Reading a minibinder interface one mutation at a time

The target was the intracellular proteinase inhibitor BsuPI domain-containing protein from a Phycisphaerae bacterium.

Target sequence: MKYAVCTLAIALAVVTGCERNVAHQRQVLAARAEDIRLTLSLSTTALAAGQDVHVIATAVNNTRRPLEITASTSALVIVRLWRQTPSGWTQVREYPETALQVLHPWTLAPGEQREFEWTLTVEPNWPPNEPLRMTAELNGHPARSAPVALRVTAATK

Starting minibinder sequence: MKEYVAVQVLGTDLYVVLEHDVTRRPDGSVTIGNGPKLVTPEGVRYEREEAERLAAEFQAAADAQ

Modelled complex:
Amino acid sequence: MKYAVCTLAIALAVVTGCERNVAHQRQVLAARAEDIRLTLSLSTTALAAGQDVHVIATAVNNTRRPLEITASTSALVIVRLWRQTPSGWTQVREYPETALQVLHPWTLAPGEQREFEWTLTVEPNWPPNEPLRMTAELNGHPARSAPVALRVTAATK
Amino acid sequence: MKEYVAVQVLGTDLYVVLEHDVTRRPDGSVTIGNGPKLVTPEGVRYEREEAERLAAEFQAAADAQ
């Protein structure tokens, strides 16, 4: 009887180890791009140098579990501007251009929507008179938006 | 509305405080400005509990407005 109690204690340790292994396994599971629907919206896509454009990125948790996202900088969303070249699309700008090097955690509850907004000013180095694309991505998660087409008109003299 | 959070400086056990611009609408939607500001002095870093205390003090001051 005493040795059966010792065997039971070993079994309890194994069960506890299983629970820790399951929790560890959940922590190792890679984030999936489809878990978050990320969309990008601009106030206008026909722009001129010096013009402000309002930018909104919207993240929706498409899963039934809370999602934890940890950015590796103060920037939670990264916006990229692309130009078309013969080899495809080449990045010309990234926003924000600088950010603090911090662990920046946040969460989305199941089905929760979160909006991120800011204003960008069309800078002189945005290529004028050609097709451009803007994309958004979450820092610390594989979610990416569909591109938004835009165009910048050259300044008139 | 301002919201304050203590965040860990990458590669350290030290913390700083960020300020977020947050808009909460009657329909329950939440919008966050994508340009958080550093509100602790540049180059100064705090132990976790001190940074959390500072964030709470910033939050209390902002809520009183």

All structures and outcomes here were computed rather than measured, and real binding may differ.

The first candidate was p.Leu18Ile/p.His20Phe, both in the binder's second strand. Leu18 had rested against the target's His104, and His20 had hydrogen-bonded to it. The predicted effect on the binder's hold on the target: looser. Ile18 only grazed target Leu100 and His104, while Phe20 lay against His104 without a hydrogen bond. A phenyl ring has no polar group to offer, and isoleucine branches closer to the backbone than leucine, so either mutation could have worsened the fit. The starting design remained the running best.

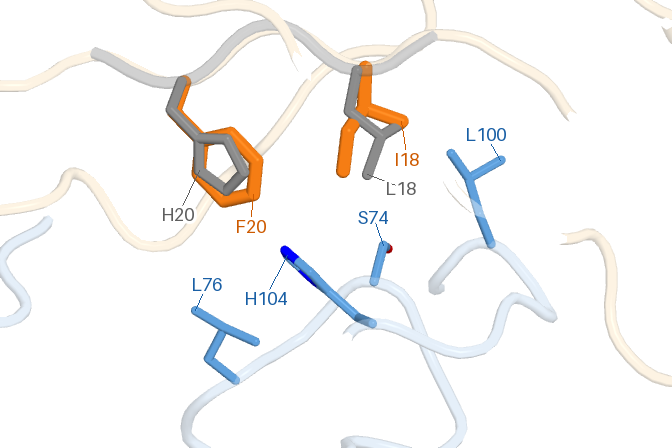
The p.Leu18Ile/p.His20Phe mutations near target Ser74, Leu76, Leu100 and His104, with old side chains in gray, new ones in orange and target residues in blue. Only one of the repeated predictions is pictured each time, with dashes for its possible hydrogen bonds; the discussion ignores those that don't recur across predictions.

Next came p.Gln8Met/p.Ile32Gly. Gln8, in the first strand, had touched target Leu103 and paired with its backbone. Ile32, in the third strand, had packed against target Arg114 and Phe116 and formed backbone hydrogen bonds with Glu115 and Glu117. This binder was predicted to bind much more loosely than the running best, and was set aside. Met8 preserved the contacts of glutamine. Gly32 kept the backbone bonds but lost the side-chain packing, and nearby binder Asn34 shifted from target Glu117 toward Leu76 and Val77. Glycine was the likelier cause, since it both removes a hydrophobic side chain and makes a strand more flexible.

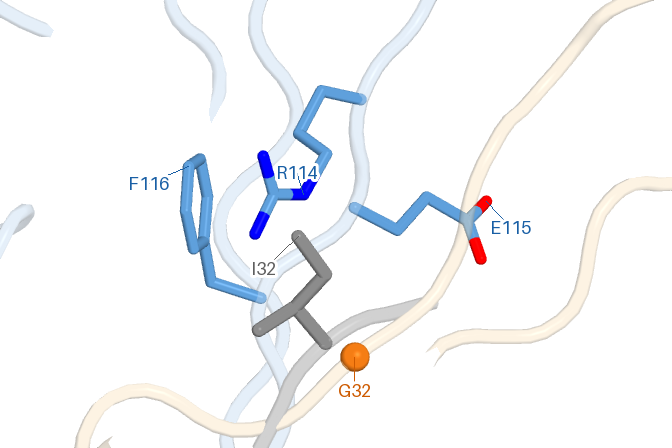
The p.Ile32Gly mutation beside target Arg114, Glu115 and Phe116.

In p.Leu18Phe/p.Val30Ala, one mutation again replaced the leucine beside target His104. The other replaced a third-strand valine that had leaned on target Arg114 and paired with the backbone of Glu115. Relative to the running best, the pair greatly weakened the predicted association and was dropped. Phe18 reached target Ser74, Leu100, Val102 and His104, while Ala30 held the backbone bond but no longer packed against Arg114. Crowding by the ring and the loss of valine's methyl groups were both plausible explanations.

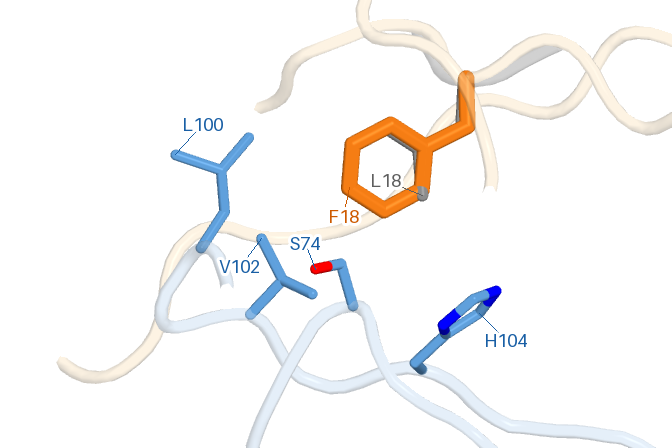
The p.Leu18Phe mutation among target Ser74, Leu100, Val102 and His104.

The candidate p.Val30Arg/p.Asn34Gln altered the same valine next to target Arg114, along with a loop asparagine that had touched target Trp118 and bonded to the backbone of Glu117. By prediction, it probably bound far worse than the running best, which stayed in place. Gln34 retained those contacts and added packing against target Phe116. Arg30, however, brought a positive charge close to the target's Arg114. Repulsion in place of a nonpolar contact was the natural reading, although the glutamine could not be ruled out.

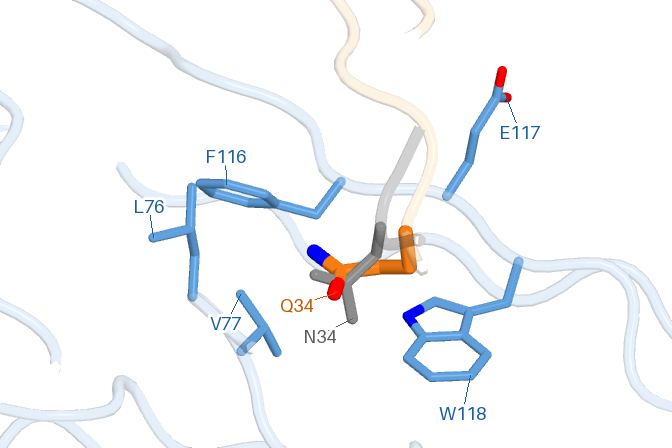
The p.Asn34Gln mutation with target Leu76, Val77, Phe116, Glu117 and Trp118.

The mutation p.Leu18Phe was then tried alone, replacing the leucine that sat against target His104. After this change, the modelled binder likely bound much more loosely, and it was not kept. The ring again touched target Ser74, Leu100, Val102 and His104. Binder Leu10 gained contact with Val102, while binder Leu38 lost its contact with Leu100. Phenylalanine was thus enough for a large loss without any change at position 30. It may have wedged into a space better suited to leucine, a reminder that touching more residues need not mean fitting better.

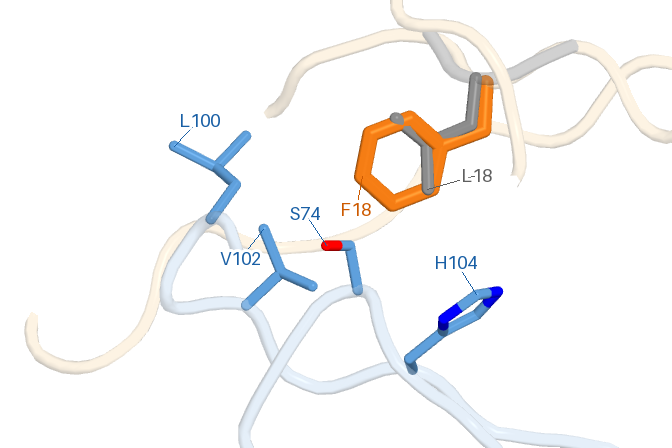
The single p.Leu18Phe mutation, shown with target Ser74, Leu100, Val102 and His104.

The next candidate, p.His20Trp, replaced the histidine that had hydrogen-bonded to target His104. The computed effect on the binder's hold: tighter. Trp20 also made a hydrogen bond to His104, and it packed against both that residue and target Leu76. Tryptophan combines a broad aromatic face with a ring NH, so it probably supplied extra burial while preserving a polar interaction that the earlier phenylalanine could not make. This design became the running best.

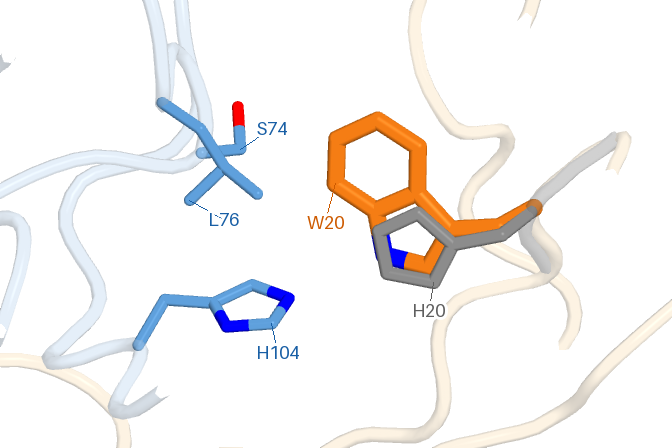
The p.His20Trp mutation near target Ser74, Leu76 and His104.

On that background came p.Thr31Arg/p.Gly33Lys, both in the third strand. Thr31 had hydrogen-bonded to target Glu115 and lain against Glu115 and Glu117, whereas Gly33 had only brushed Glu117. This binder was predicted to bind more tightly than the running best. Arg31 formed salt bridges with both glutamates, while Lys33 remained at the fringe of Glu117. Binder Arg25 also gained a salt bridge to Glu115, and Val30 a backbone bond to target Gln113. Side chains two apart on a strand point the same way, so these glutamates formed an acidic patch that likely welcomed positive charge. The shares of the two mutations were not separated, and both were carried forward.

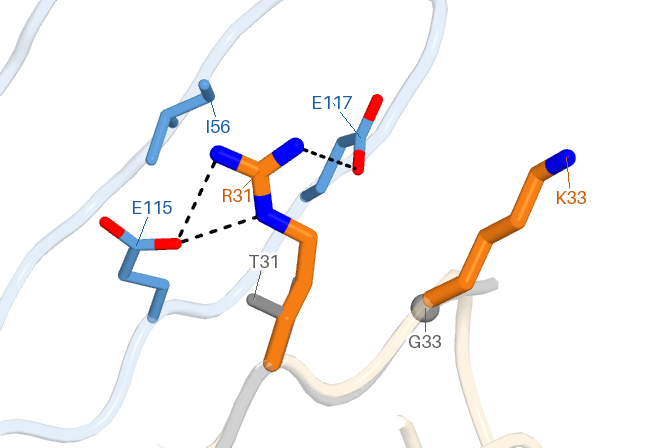
The p.Thr31Arg/p.Gly33Lys mutations with target Ile56, Glu115 and Glu117.

The candidate p.Leu10Lys/p.Glu49Ala followed. Leu10, in a binder loop, had packed against target Gln101 and Leu103 and paired with the backbone of Gln101. Glu49, in the helix, had no lasting contact with the target. Relative to the running best, the pair strengthened the predicted association. Lys10 kept the leucine's contacts, added packing against target Val102, and made new hydrogen bonds to Gln101 and the backbone of Ser72. Lysine's hydrocarbon stem can stand in for a nonpolar residue while its amino tip reaches polar partners, which may explain the gain. Ala49 stayed clear of the target, though an indirect contribution was possible. Both entered the running best.

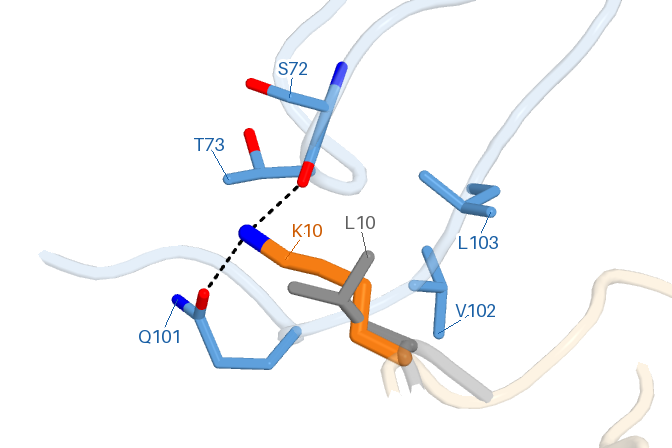
The p.Leu10Lys mutation among target Ser72, Thr73, Gln101, Val102 and Leu103.

With p.Asn34Met, the change fell on the loop residue that in the running best bonded to the backbone of target Glu117. In the model, this candidate probably bound about the same. Met34 kept that bond and spread across target Leu76, Phe116, Glu117 and Trp118. Meanwhile binder Val30 lost its backbone bond to Gln113, and binder Leu38 slipped off Leu100. Gains and losses may have cancelled, and Asn34 was retained.

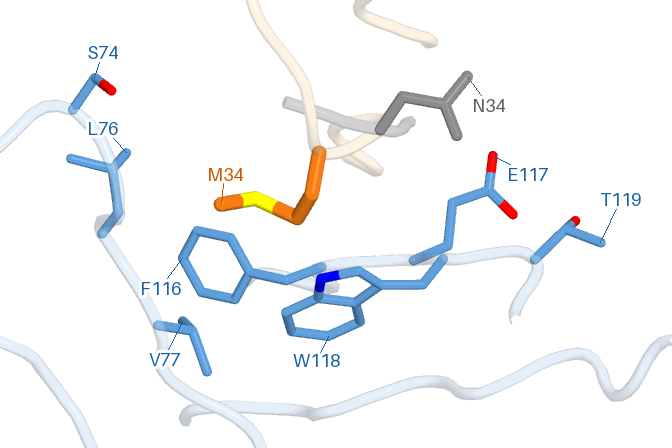
The p.Asn34Met mutation with target Ser74, Leu76, Val77 and Phe116 through Thr119.

Next was p.Val16Met/p.Leu38His. Val16, in the second strand, had made only glancing contact with target Val102, and the loop residue Leu38 had rested on target Leu100. After these mutations, the binder was expected to bind much more loosely, so neither was adopted. Met16 pressed against Val102 and His38 still met Leu100, but binder Trp20 lost its hydrogen bond to His104. The longer methionine may have crowded the interface, or the polar histidine may have been a poor partner for leucine. The contacts did not settle which.

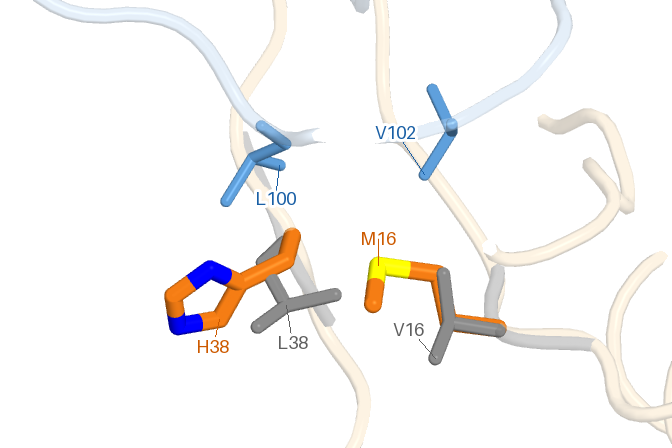
The p.Val16Met/p.Leu38His mutations beside target Leu100 and Val102.

The mutation p.Lys10Glu reversed the charge of the binder residue that had bonded to target Ser72 and Gln101 and packed along Gln101, Val102 and Leu103. The predicted effect on the binder's hold: far looser. Glu10 retained only its backbone bond and packing with Gln101. Glutamate is shorter than lysine, and its carboxylate cannot donate a hydrogen bond to a backbone carbonyl. It seemed to offer neither leucine's nonpolar surface nor lysine's reach, and Lys10 stayed.

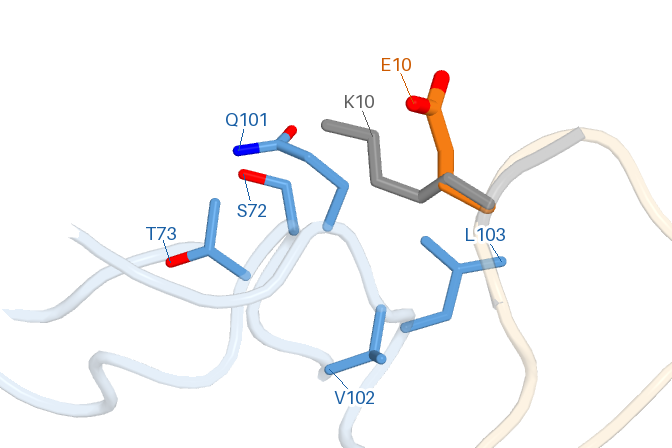
The p.Lys10Glu mutation near target Ser72, Thr73, Gln101, Val102 and Leu103.

The candidate p.Gln8Met revisited a residue whose contact in the running best was a backbone hydrogen bond with target Leu103. This binder was predicted to bind much like the running best, which was left unchanged. Met8 made the same bond, as expected for an interaction between main-chain atoms. Although the background now differed, this tolerance supported the inference that Gly32 had caused the loss in p.Gln8Met/p.Ile32Gly.

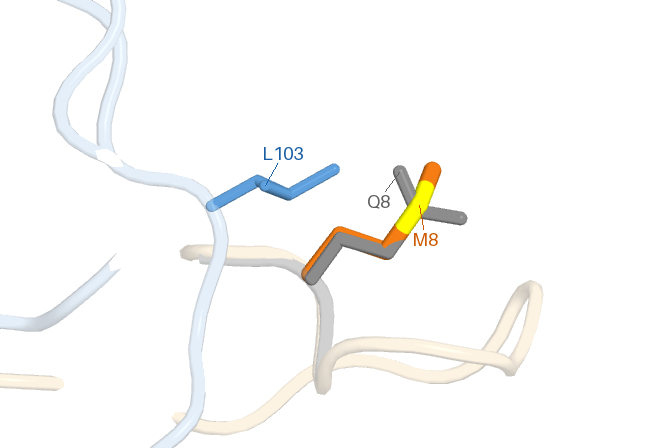
The p.Gln8Met mutation next to target Leu103.

In p.Leu18Ala/p.Pro36Phe, both original residues had been making light contacts: Leu18 with target Ser74, Leu100 and His104, and the loop residue Pro36 with Ser74. Relative to the running best, the pair sharply weakened the computed association and was discarded. Ala18 had no persistent target contact, while Phe36 packed against Ser74 and Leu100. Binder Trp20 lost its hydrogen bond to His104, Val30 lost its contacts with Gln113 and Arg114, and Asn34 moved toward Leu76 and Val77. Such scattered changes suggested that the binder had shifted, perhaps through a cavity at position 18 or a bulkier, less constrained loop.

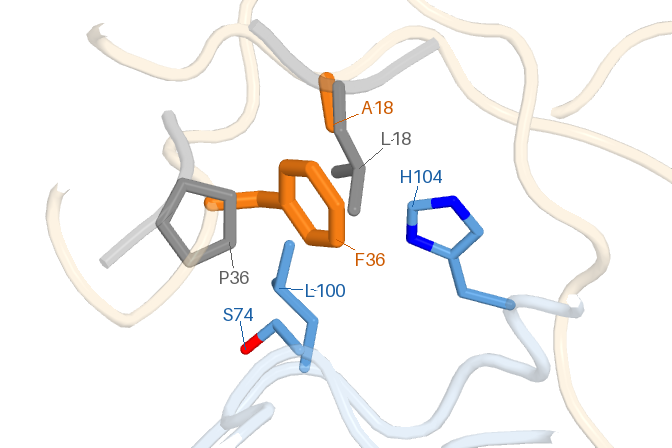
The p.Leu18Ala/p.Pro36Phe mutations with target Ser74, Leu100 and His104.

The candidate p.Val30Ala/p.Arg31Phe changed neighbours in the third strand. Val30 had packed against target Arg114 and paired with the backbones of Gln113 and Glu115, while Arg31 had formed salt bridges with Glu115 and Glu117. By prediction, it probably bound far worse than the running best and went no further. Ala30 kept the backbone bonds but lost the packing. Phe31 lay over the glutamates with no way to pair with their charges, and binder Trp20 lost its bond to His104. Lost packing and lost polar interactions could both have contributed.

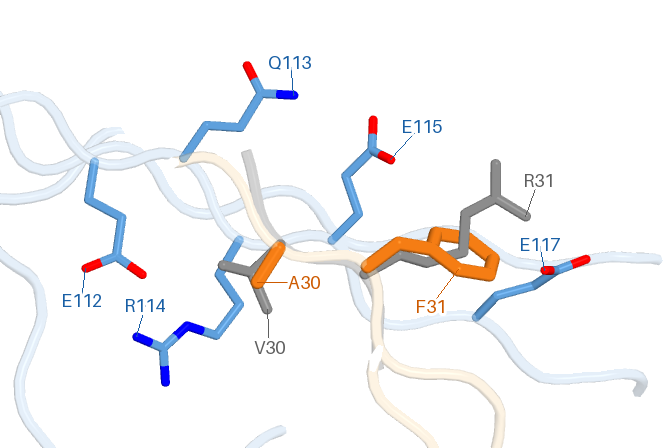
The p.Val30Ala/p.Arg31Phe mutations along target Glu112, Gln113, Arg114, Glu115 and Glu117.

Then came p.Val7Asp/p.Arg31Tyr, replacing a first-strand valine that had packed against target Val102 and His104, and the arginine that had bridged Glu115 and Glu117. After these mutations, the modelled binder likely bound as before, and the running best stood. Asp7 kept the packing and added a hydrogen bond to His104, while binder Trp20 lost its own. Tyr31 lay against both glutamates and hydrogen-bonded to Glu117, which phenylalanine could not do. The new polar contacts may have offset the missing salt bridges, so Arg31 was not indispensable in this combination.

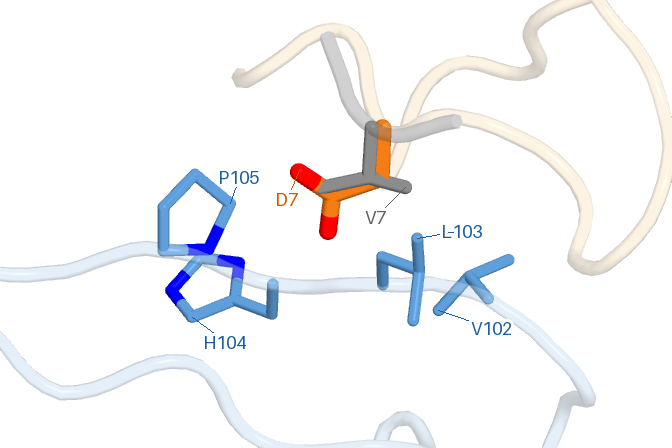
The p.Val7Asp mutation beside target Val102, Leu103, His104 and Pro105.

The candidate p.Val5Ile/p.Val30Ile lengthened two binder valines by one carbon each. Val5 had only skimmed target His104, and Val30 had packed against Arg114 while pairing with Gln113 and Glu115. The expected effect on the binder's hold: looser. Ile5 skimmed His104 and Pro105, Ile30 reproduced the valine's contacts, and binder Pro36 settled against target Ser74. These contacts did not explain the loss, and neither mutation was kept.

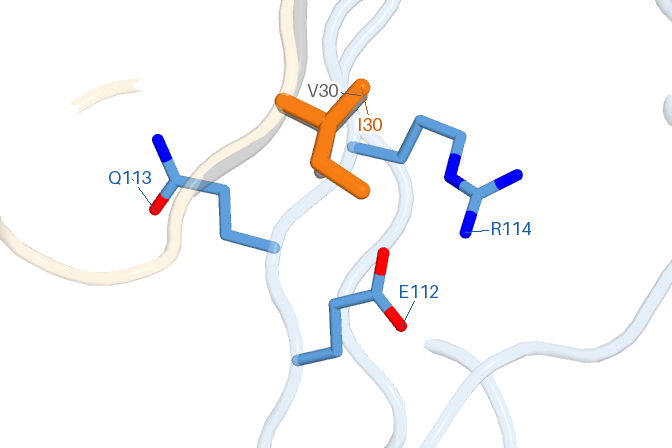
The p.Val30Ile mutation near target Glu112, Gln113 and Arg114.

The overall best design was therefore the one carrying p.Leu10Lys/p.His20Trp/p.Thr31Arg/p.Gly33Lys/p.Glu49Ala. It was predicted to bind far better than the starting design, and its interface was modelled with confidence.

Final sequence: MKEYVAVQVKGTDLYVVLEWDVTRRPDGSVRIKNGPKLVTPEGVRYERAEAERLAAEFQAAADAQ

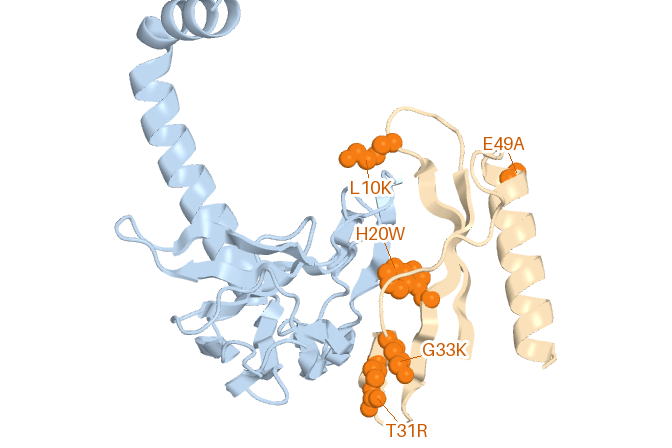
The whole final complex, with the target in pale blue, the binder in pale orange and side chains that differ from the start as orange spheres.

The predictions favored a binder that paired its backbone with two stretches of the target: binder positions 8 and 10 with Leu103 and Gln101, and positions 30, 32 and 34 with Gln113, Glu115 and Glu117. Along the first stretch, they favored a long side chain with a hydrogen-bond donor at position 10, as in lysine, and tryptophan at 20 against target Leu76 and His104, with Val7 and Leu38 supplying nonpolar contacts. Along the second, they favored Val30 and Ile32 against target Arg114 and Phe116, and a side chain at 31 able to bond with the glutamates, such as arginine in the company of Lys33. Positions 8 and 34 tolerated methionine.

The clearest things to avoid, in these predictions, were glutamate at 10 and phenylalanine at 18, where no tested replacement improved on leucine. Evidence from paired mutations also argued against glycine at 32, a positive charge at 30 facing target Arg114, and a purely nonpolar ring at 31 over the acidic patch.